An antibody Fv against ribosomal protein bS18

The site on bS18, a small ribosomal subunit protein from a Candidatus Levybacteria bacterium, posed a problem of mixed chemistry. One stretch was crowded with carboxylates and lysines, beside exposed aromatic rings, while a helical surface offered arginines and hydrophobic side chains. A binder had to cover the greasy parts without stranding a charge or confronting it with its like.

Target sequence: MKKKQFKRPARKISVPKECYFCKEEKEPWYSDVASLQKFVTDRGKIVGRLRNGLCARHQRRLTFAIKHARIIALMPYTQRD

Starting Fv: VH: EVQLVESGGGLVQPKGSLKLSCAASGFKFSNNFMNWVRQAPGKGLEWVARIENKSNNYVTYYADSVKDRFTISRDDSQSMLYLQMNNLKTEDTAMYYCVRGIHDYWGQGTSVTVSS VL: DIQMTQSPASLSASVGETVTITCRASGNIYNMLAWFQQKQGKSPQLLVYNAFMDIDGVPSRFSGSGSGTQYSLKINSLQPEDFGSYYCQHQSLNPETFGGGTKLEIK

Every structure and outcome here was computed, and none rests on a binding measurement. Antibody residues are labelled VH or VL and numbered sequentially along each chain; all other residues are the target's. Each mutant was built on, and compared with, the working design, meaning the best one up to that point.

1. VH Asn31, which hydrogen-bonded to Glu24 and lay against Lys26, was changed to Ser. Predicted binding was unchanged, and the starting design stayed. Serine kept a bond to Glu24 and added one from its own backbone to Lys26. Nearby, VH Lys28 traded a bond to the Lys23 backbone for a salt bridge with Glu24. The exchanges seemed to balance.

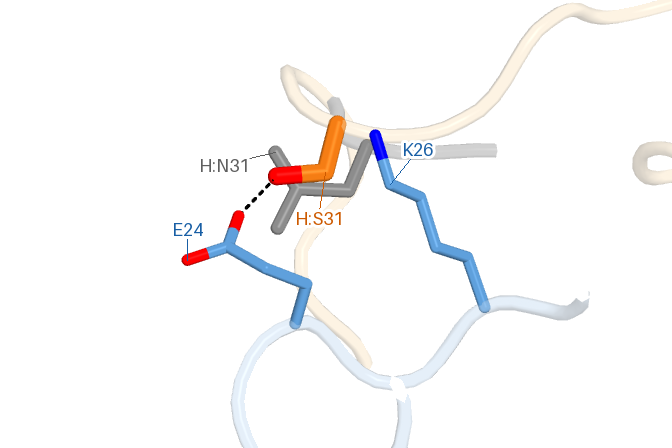
VH Asn31 to Ser beside Glu24 and Lys26, with the old side chain gray, the new one orange and target residues blue. These views use one predicted model apiece and draw its polar contacts as dashes; the text follows the consensus of the predictions, so the two can differ.

2. Three changes came together: VH Ile102 to Asp, VL Met32 to Ile and VL Tyr49 to Glu. The isoleucine had packed against Glu27 and Trp29, the methionine against His68, and the tyrosine against Trp29 and Arg61 while bonding to the Pro28 backbone. The mutant ranked lower. Both new acids paired with Arg61, and VL Ile32 still met His68, but VH Asp102 sat close to Glu27. Repulsion and the missing tyrosine ring may have outweighed the salt bridges.

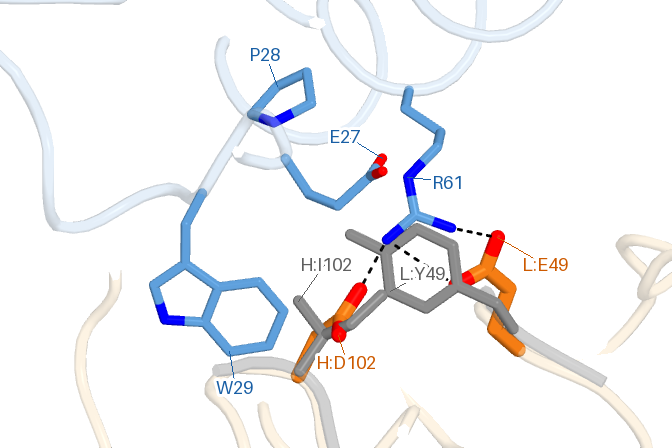
VH Ile102 to Asp and VL Tyr49 to Glu, with Glu27, Pro28, Trp29 and Arg61.

3. VH Phe27, which only grazed Glu25, became Tyr. Predicted binding held steady, and the change was not kept. Tyrosine grazed the same residue, its hydroxyl finding no partner on the target.

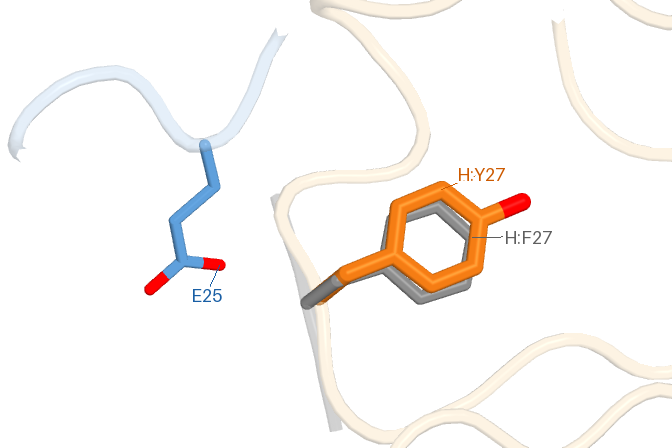
VH Phe27 to Tyr near Glu25.

4. This mutant combined VL Phe52 to Val, VL Asn94 to Phe and VL Glu96 to Phe. The first position had rested on Phe64; the second had brushed Tyr30, and the third both Trp29 and Tyr30. There was no predicted gain or loss, so the working design stood. VL Val52 and VL Phe94 made no lasting contact, while VL Phe96 and VH Arg50 reached Trp29. Packing gained there perhaps offset packing lost at Phe64.

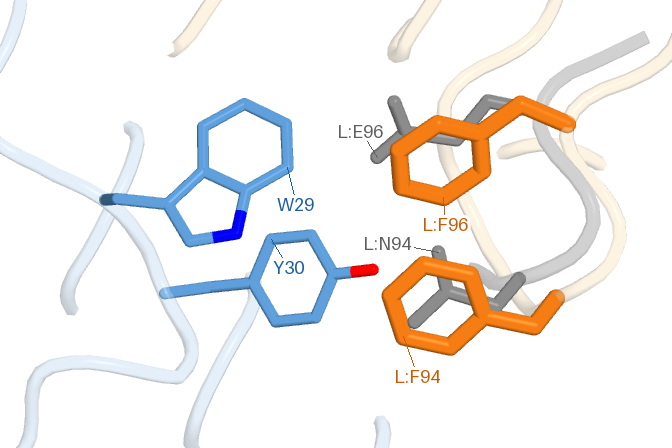
VL Glu96 to Phe and VL Asn94 to Phe, with Trp29 and Tyr30.

5. VL Tyr30, which leaned on Ile71, was changed to Asn. The result was a predicted gain, and this became the working design. Asparagine still touched Ile71, so the contacts did not explain the gain, though evidently a large ring was unnecessary here.

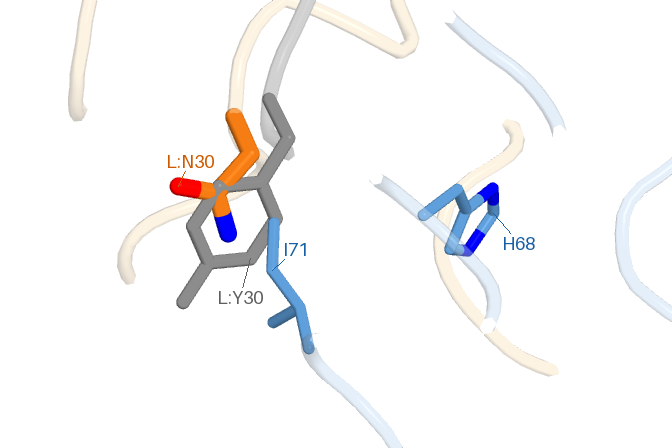
VL Tyr30 to Asn beside His68 and Ile71.

6. The changes were VH Phe27 to Val, VH Glu52 to Arg and VL Tyr49 to His. The phenylalanine had skimmed Glu25, the glutamate had hydrogen-bonded to Trp29 and Ser31, and the tyrosine had packed on Arg61. Predicted binding was sharply reduced. Valine and histidine kept their predecessors' contacts, but arginine hardly reached Ser31. The lost hydrogen bonds were a plausible cause, although the other changes could have contributed.

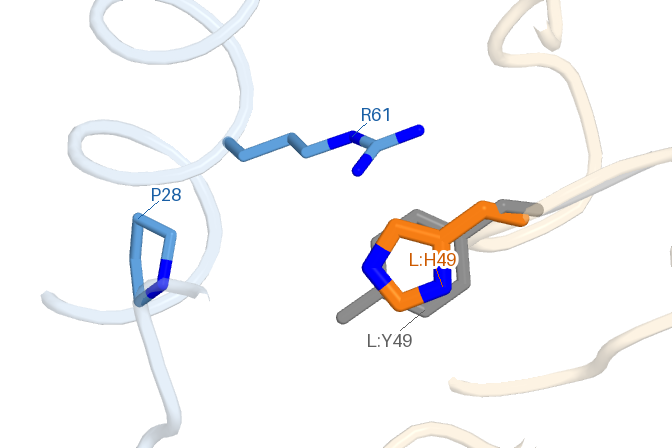
VL Tyr49 to His, with Pro28 and Arg61.

7. VH Ile102, then resting against Glu27, became Thr. This was predicted to diminish binding. Threonine packed on Trp29 instead, and its smaller, more polar side chain probably filled the space less well.

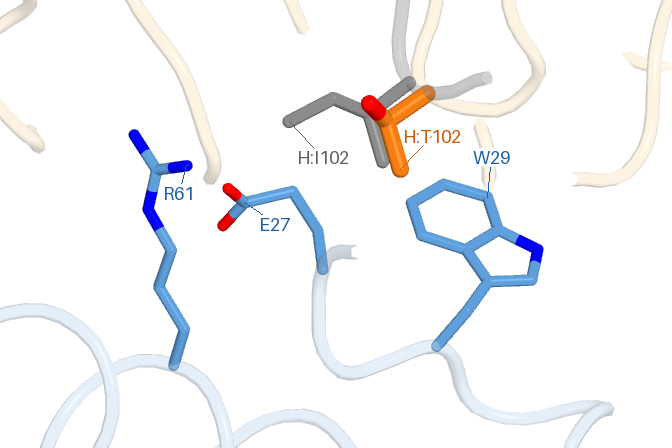
VH Ile102 to Thr among Glu27, Trp29 and Arg61.

8. VH Glu52, the hydrogen-bond partner of Trp29 and Ser31, was changed to Lys. The mutant ranked lower. Like arginine before it, lysine lost those bonds and only brushed Ser31. A carboxylate accepts hydrogen bonds whereas these basic side chains donate them, which suggested that the position needed an acceptor.

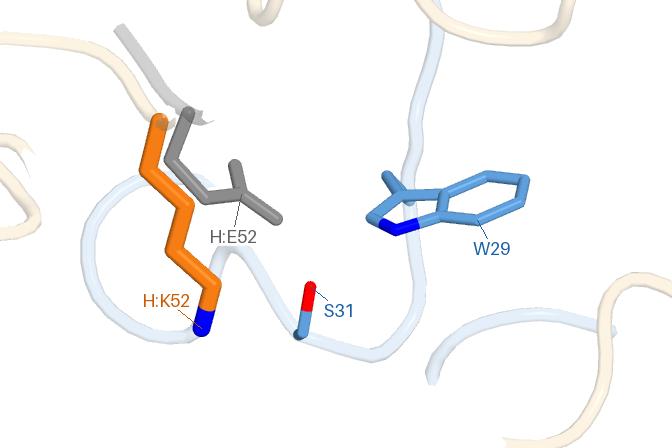
VH Glu52 to Lys, with Trp29 and Ser31.

9. VH Asn31, still bonded to Glu24 and touching Lys26, became Asp. A large predicted loss followed. The binder shifted, leaving the aspartate near Asp32 and stripping VH Lys28 of its contacts with Lys23, Glu24 and Glu25. Asparagine and serine can both donate a side-chain hydrogen bond to Glu24; aspartate normally cannot, and its charge was probably repelled by this acidic stretch.

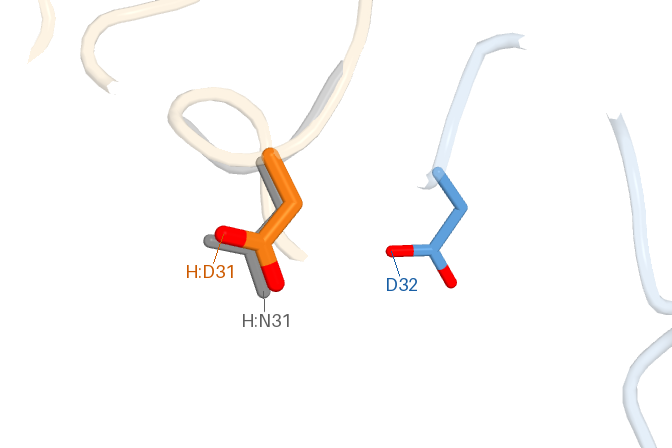
VH Asn31 to Asp near Asp32, with the old binder laid onto the new pose.

10. VH Phe27 to Tyr was tried again on the current working design, where the ring still lay at the fringe of Glu25. Predicted binding was unchanged, and phenylalanine stayed. The tyrosine remained just as peripheral.

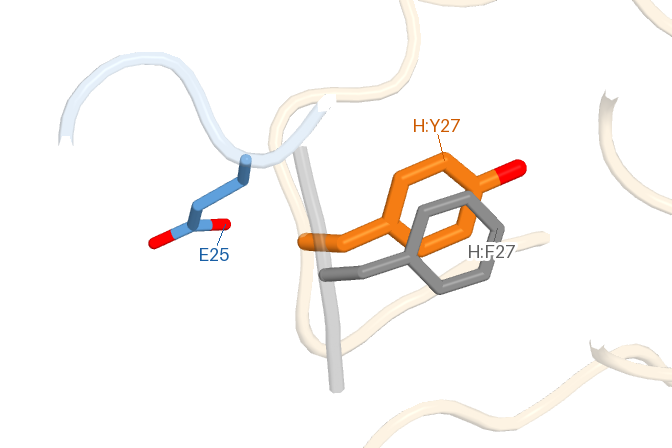
VH Phe27 to Tyr, again shown with Glu25.

11. VH Asn31 to Ser returned, together with VH Phe33 to Leu and VL Ser92 to Gly. The old residues had contacted, respectively, Glu24 and Lys26, the Trp29 ring, and His68 through a backbone hydrogen bond. Predicted binding improved, and all three were carried forward. VH Ser31 repeated its earlier bonds, VH Leu33 only skimmed Trp29 and Ser31, and the VL Gly92 backbone bonded to Tyr30. VH Lys28 paired with Glu24, while VH Asn53 bonded to Asp32 and VH Asn56 to the Val33 backbone. Smaller side chains may have let the loops settle, but no single change could be credited, and the serine alone had been neutral.

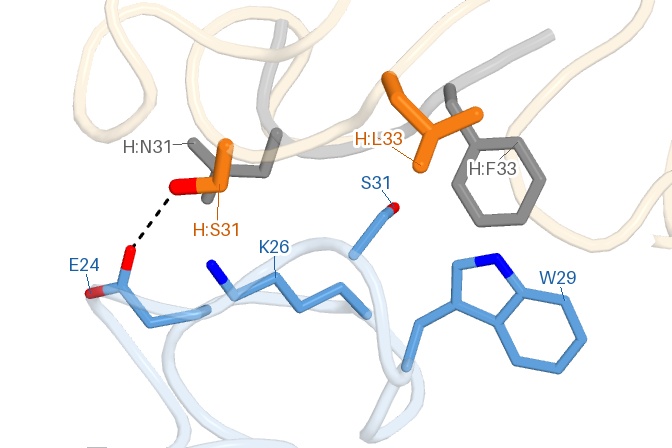
VH Asn31 to Ser and VH Phe33 to Leu, with Glu24, Lys26, Trp29 and Ser31.

12. VH Asn53, now hydrogen-bonded to Asp32, was changed to Asp. The mutant ranked level with the working design and was set aside. The new carboxylate formed a salt bridge with Lys26 but also lay near Asp32, so attraction and repulsion may have cancelled.

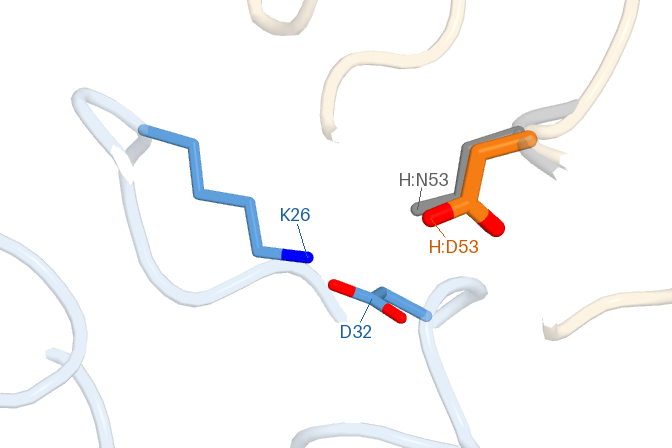
VH Asn53 to Asp, with Lys26 and Asp32.

13. VL Gln91, which packed on Trp29 and bonded through its backbone to Tyr30, became Arg. This gave a predicted loss. Arginine kept the packing but lost the bond, perhaps because its length displaced the loop. The salt bridge from VL Asp54 to Arg61 also vanished, but it had done so in the previous mutant with no net cost.

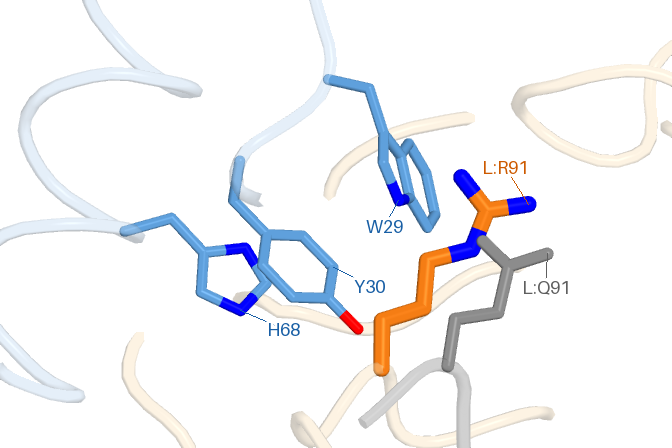
VL Gln91 to Arg, with Trp29, Tyr30 and His68.

14. VH Ile102, in contact with both Glu27 and Trp29, was changed to Val. Predicted binding was reduced. Valine touched the same residues, so the contacts gave no explanation. Taken with the threonine result, however, the loss suggested that isoleucine's extra carbon mattered for a snug fit.

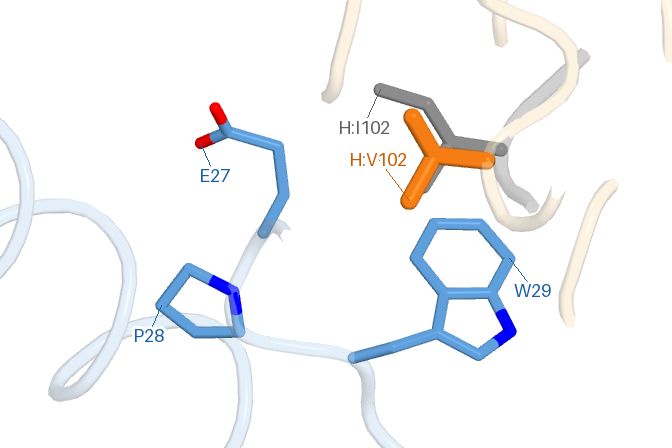
VH Ile102 to Val beside Glu27, Pro28 and Trp29.

15. This mutant carried VH Asn56 to Tyr, VL Asn50 to Val and VL Phe52 to Glu. VH Asn56 had bonded to Asp32 and the backbone of Val33 and Ala34, while the VL residues had rested on His68 and Phe64, respectively. It ranked far lower. The complex could not be modelled reliably, so new contacts were unknown. A bulky ring in a tight polar network or a charge against Phe64 could each have been responsible.

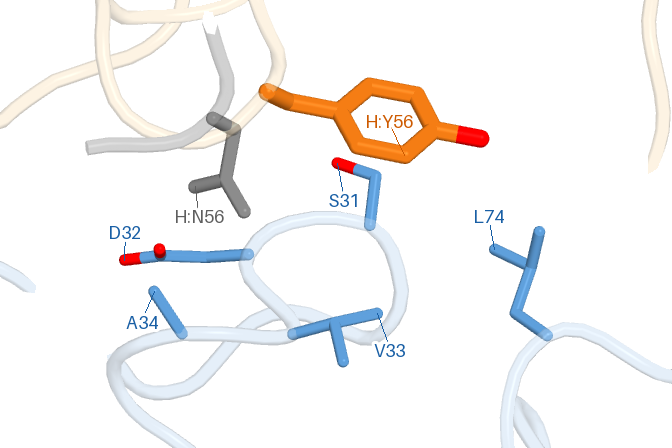
VH Asn56 to Tyr, with Ser31, Asp32, Val33, Ala34 and Leu74.

16. VH Glu52 to Ser was combined with VL Asn30 to Arg and VL Gly92 to Tyr. The glutamate had bonded to Ser31, the asparagine had touched Ile71 and made a backbone bond to His68, and the glycine backbone had bonded to Tyr30. The set was predicted to diminish binding greatly. The binder moved, VH Ser52 held no stable contact, and VL Arg30 kept only Ile71. VL Tyr92 reached His68, Ile71 and Ile72 but gave up Tyr30. Added bulk and the missing carboxylate may both have hurt.

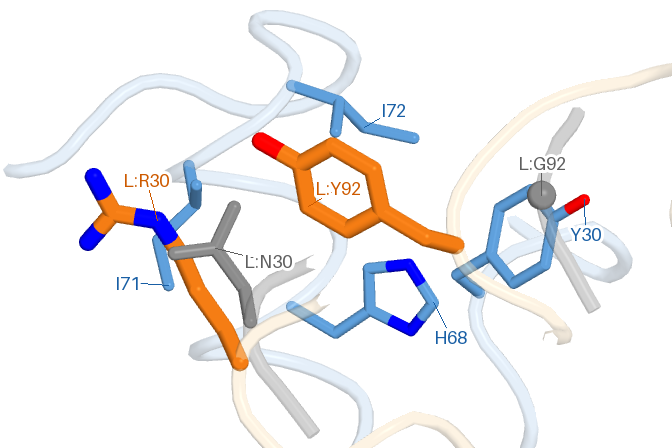
VL Gly92 to Tyr and VL Asn30 to Arg, with Tyr30, His68, Ile71 and Ile72.

17. VL Pro95, which had no persistent contact with the target, became Ser. The mutant ranked higher and became the working design. Serine also stayed clear of the target, but nearby VL Leu93 now packed on Ile72. Removing proline's constraint may have let the loop adjust, although that contact had also appeared in mutants 12 and 13 without a gain.

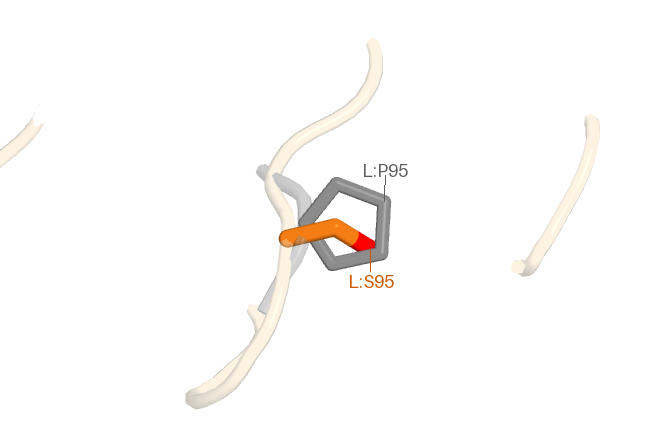
VL Pro95 to Ser, with the old binder laid onto the new pose and no target residue close enough to draw.

That mutant was the best overall. It carried VH Asn31 to Ser, VH Phe33 to Leu, VL Tyr30 to Asn, VL Ser92 to Gly and VL Pro95 to Ser, and it ranked far higher than the start, with a confidently predicted interface.

Final Fv: VH: EVQLVESGGGLVQPKGSLKLSCAASGFKFSSNLMNWVRQAPGKGLEWVARIENKSNNYVTYYADSVKDRFTISRDDSQSMLYLQMNNLKTEDTAMYYCVRGIHDYWGQGTSVTVSS VL: DIQMTQSPASLSASVGETVTITCRASGNINNMLAWFQQKQGKSPQLLVYNAFMDIDGVPSRFSGSGSGTQYSLKINSLQPEDFGSYYCQHQGLNSETFGGGTKLEIK

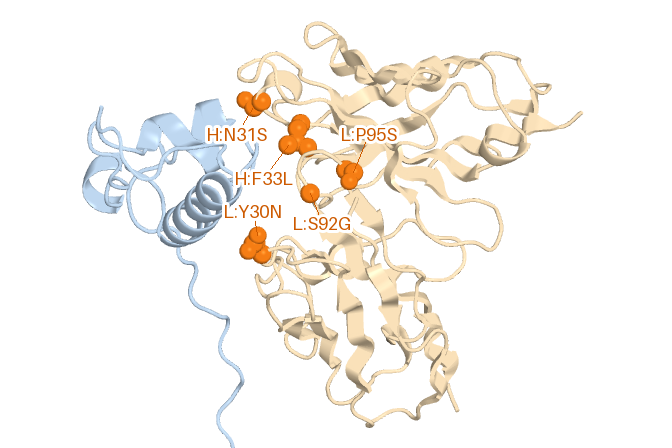
The whole final complex, with the target pale blue, the binder pale orange and side chains that differ from the start as orange spheres.

Along the target's acidic stretch, the predictions favored well-matched polar partners: lysine at VH 28 and a neutral hydrogen-bond donor at VH 31 for Glu24, glutamate at VH 52 for Ser31, and asparagines at VH 53 and 56 around Asp32. Against Glu27 and Trp29 they favored the full hydrophobic bulk of VH Ile102, with VL Gln91 also covering Trp29.

On the helical side, the modelled interface rested on VL Tyr49, VL Phe52 and VL Met53 over Arg61 and Phe64, and on VL Asp54 and VL Asp56 pairing with Arg61 and Arg57, though none was tested alone. Near Tyr30, His68 and Ile71, the predictions favored compact residues at VL 30 and 92, and serine over proline at VL 95 just behind the interface.

The changes to avoid, by these predictions, were an acid at VH 31, a base at VH 52 or VL 91, and anything smaller or more polar at VH 102. New salt bridges brought no predicted gain when the mutant also placed an acid beside one of the target's own.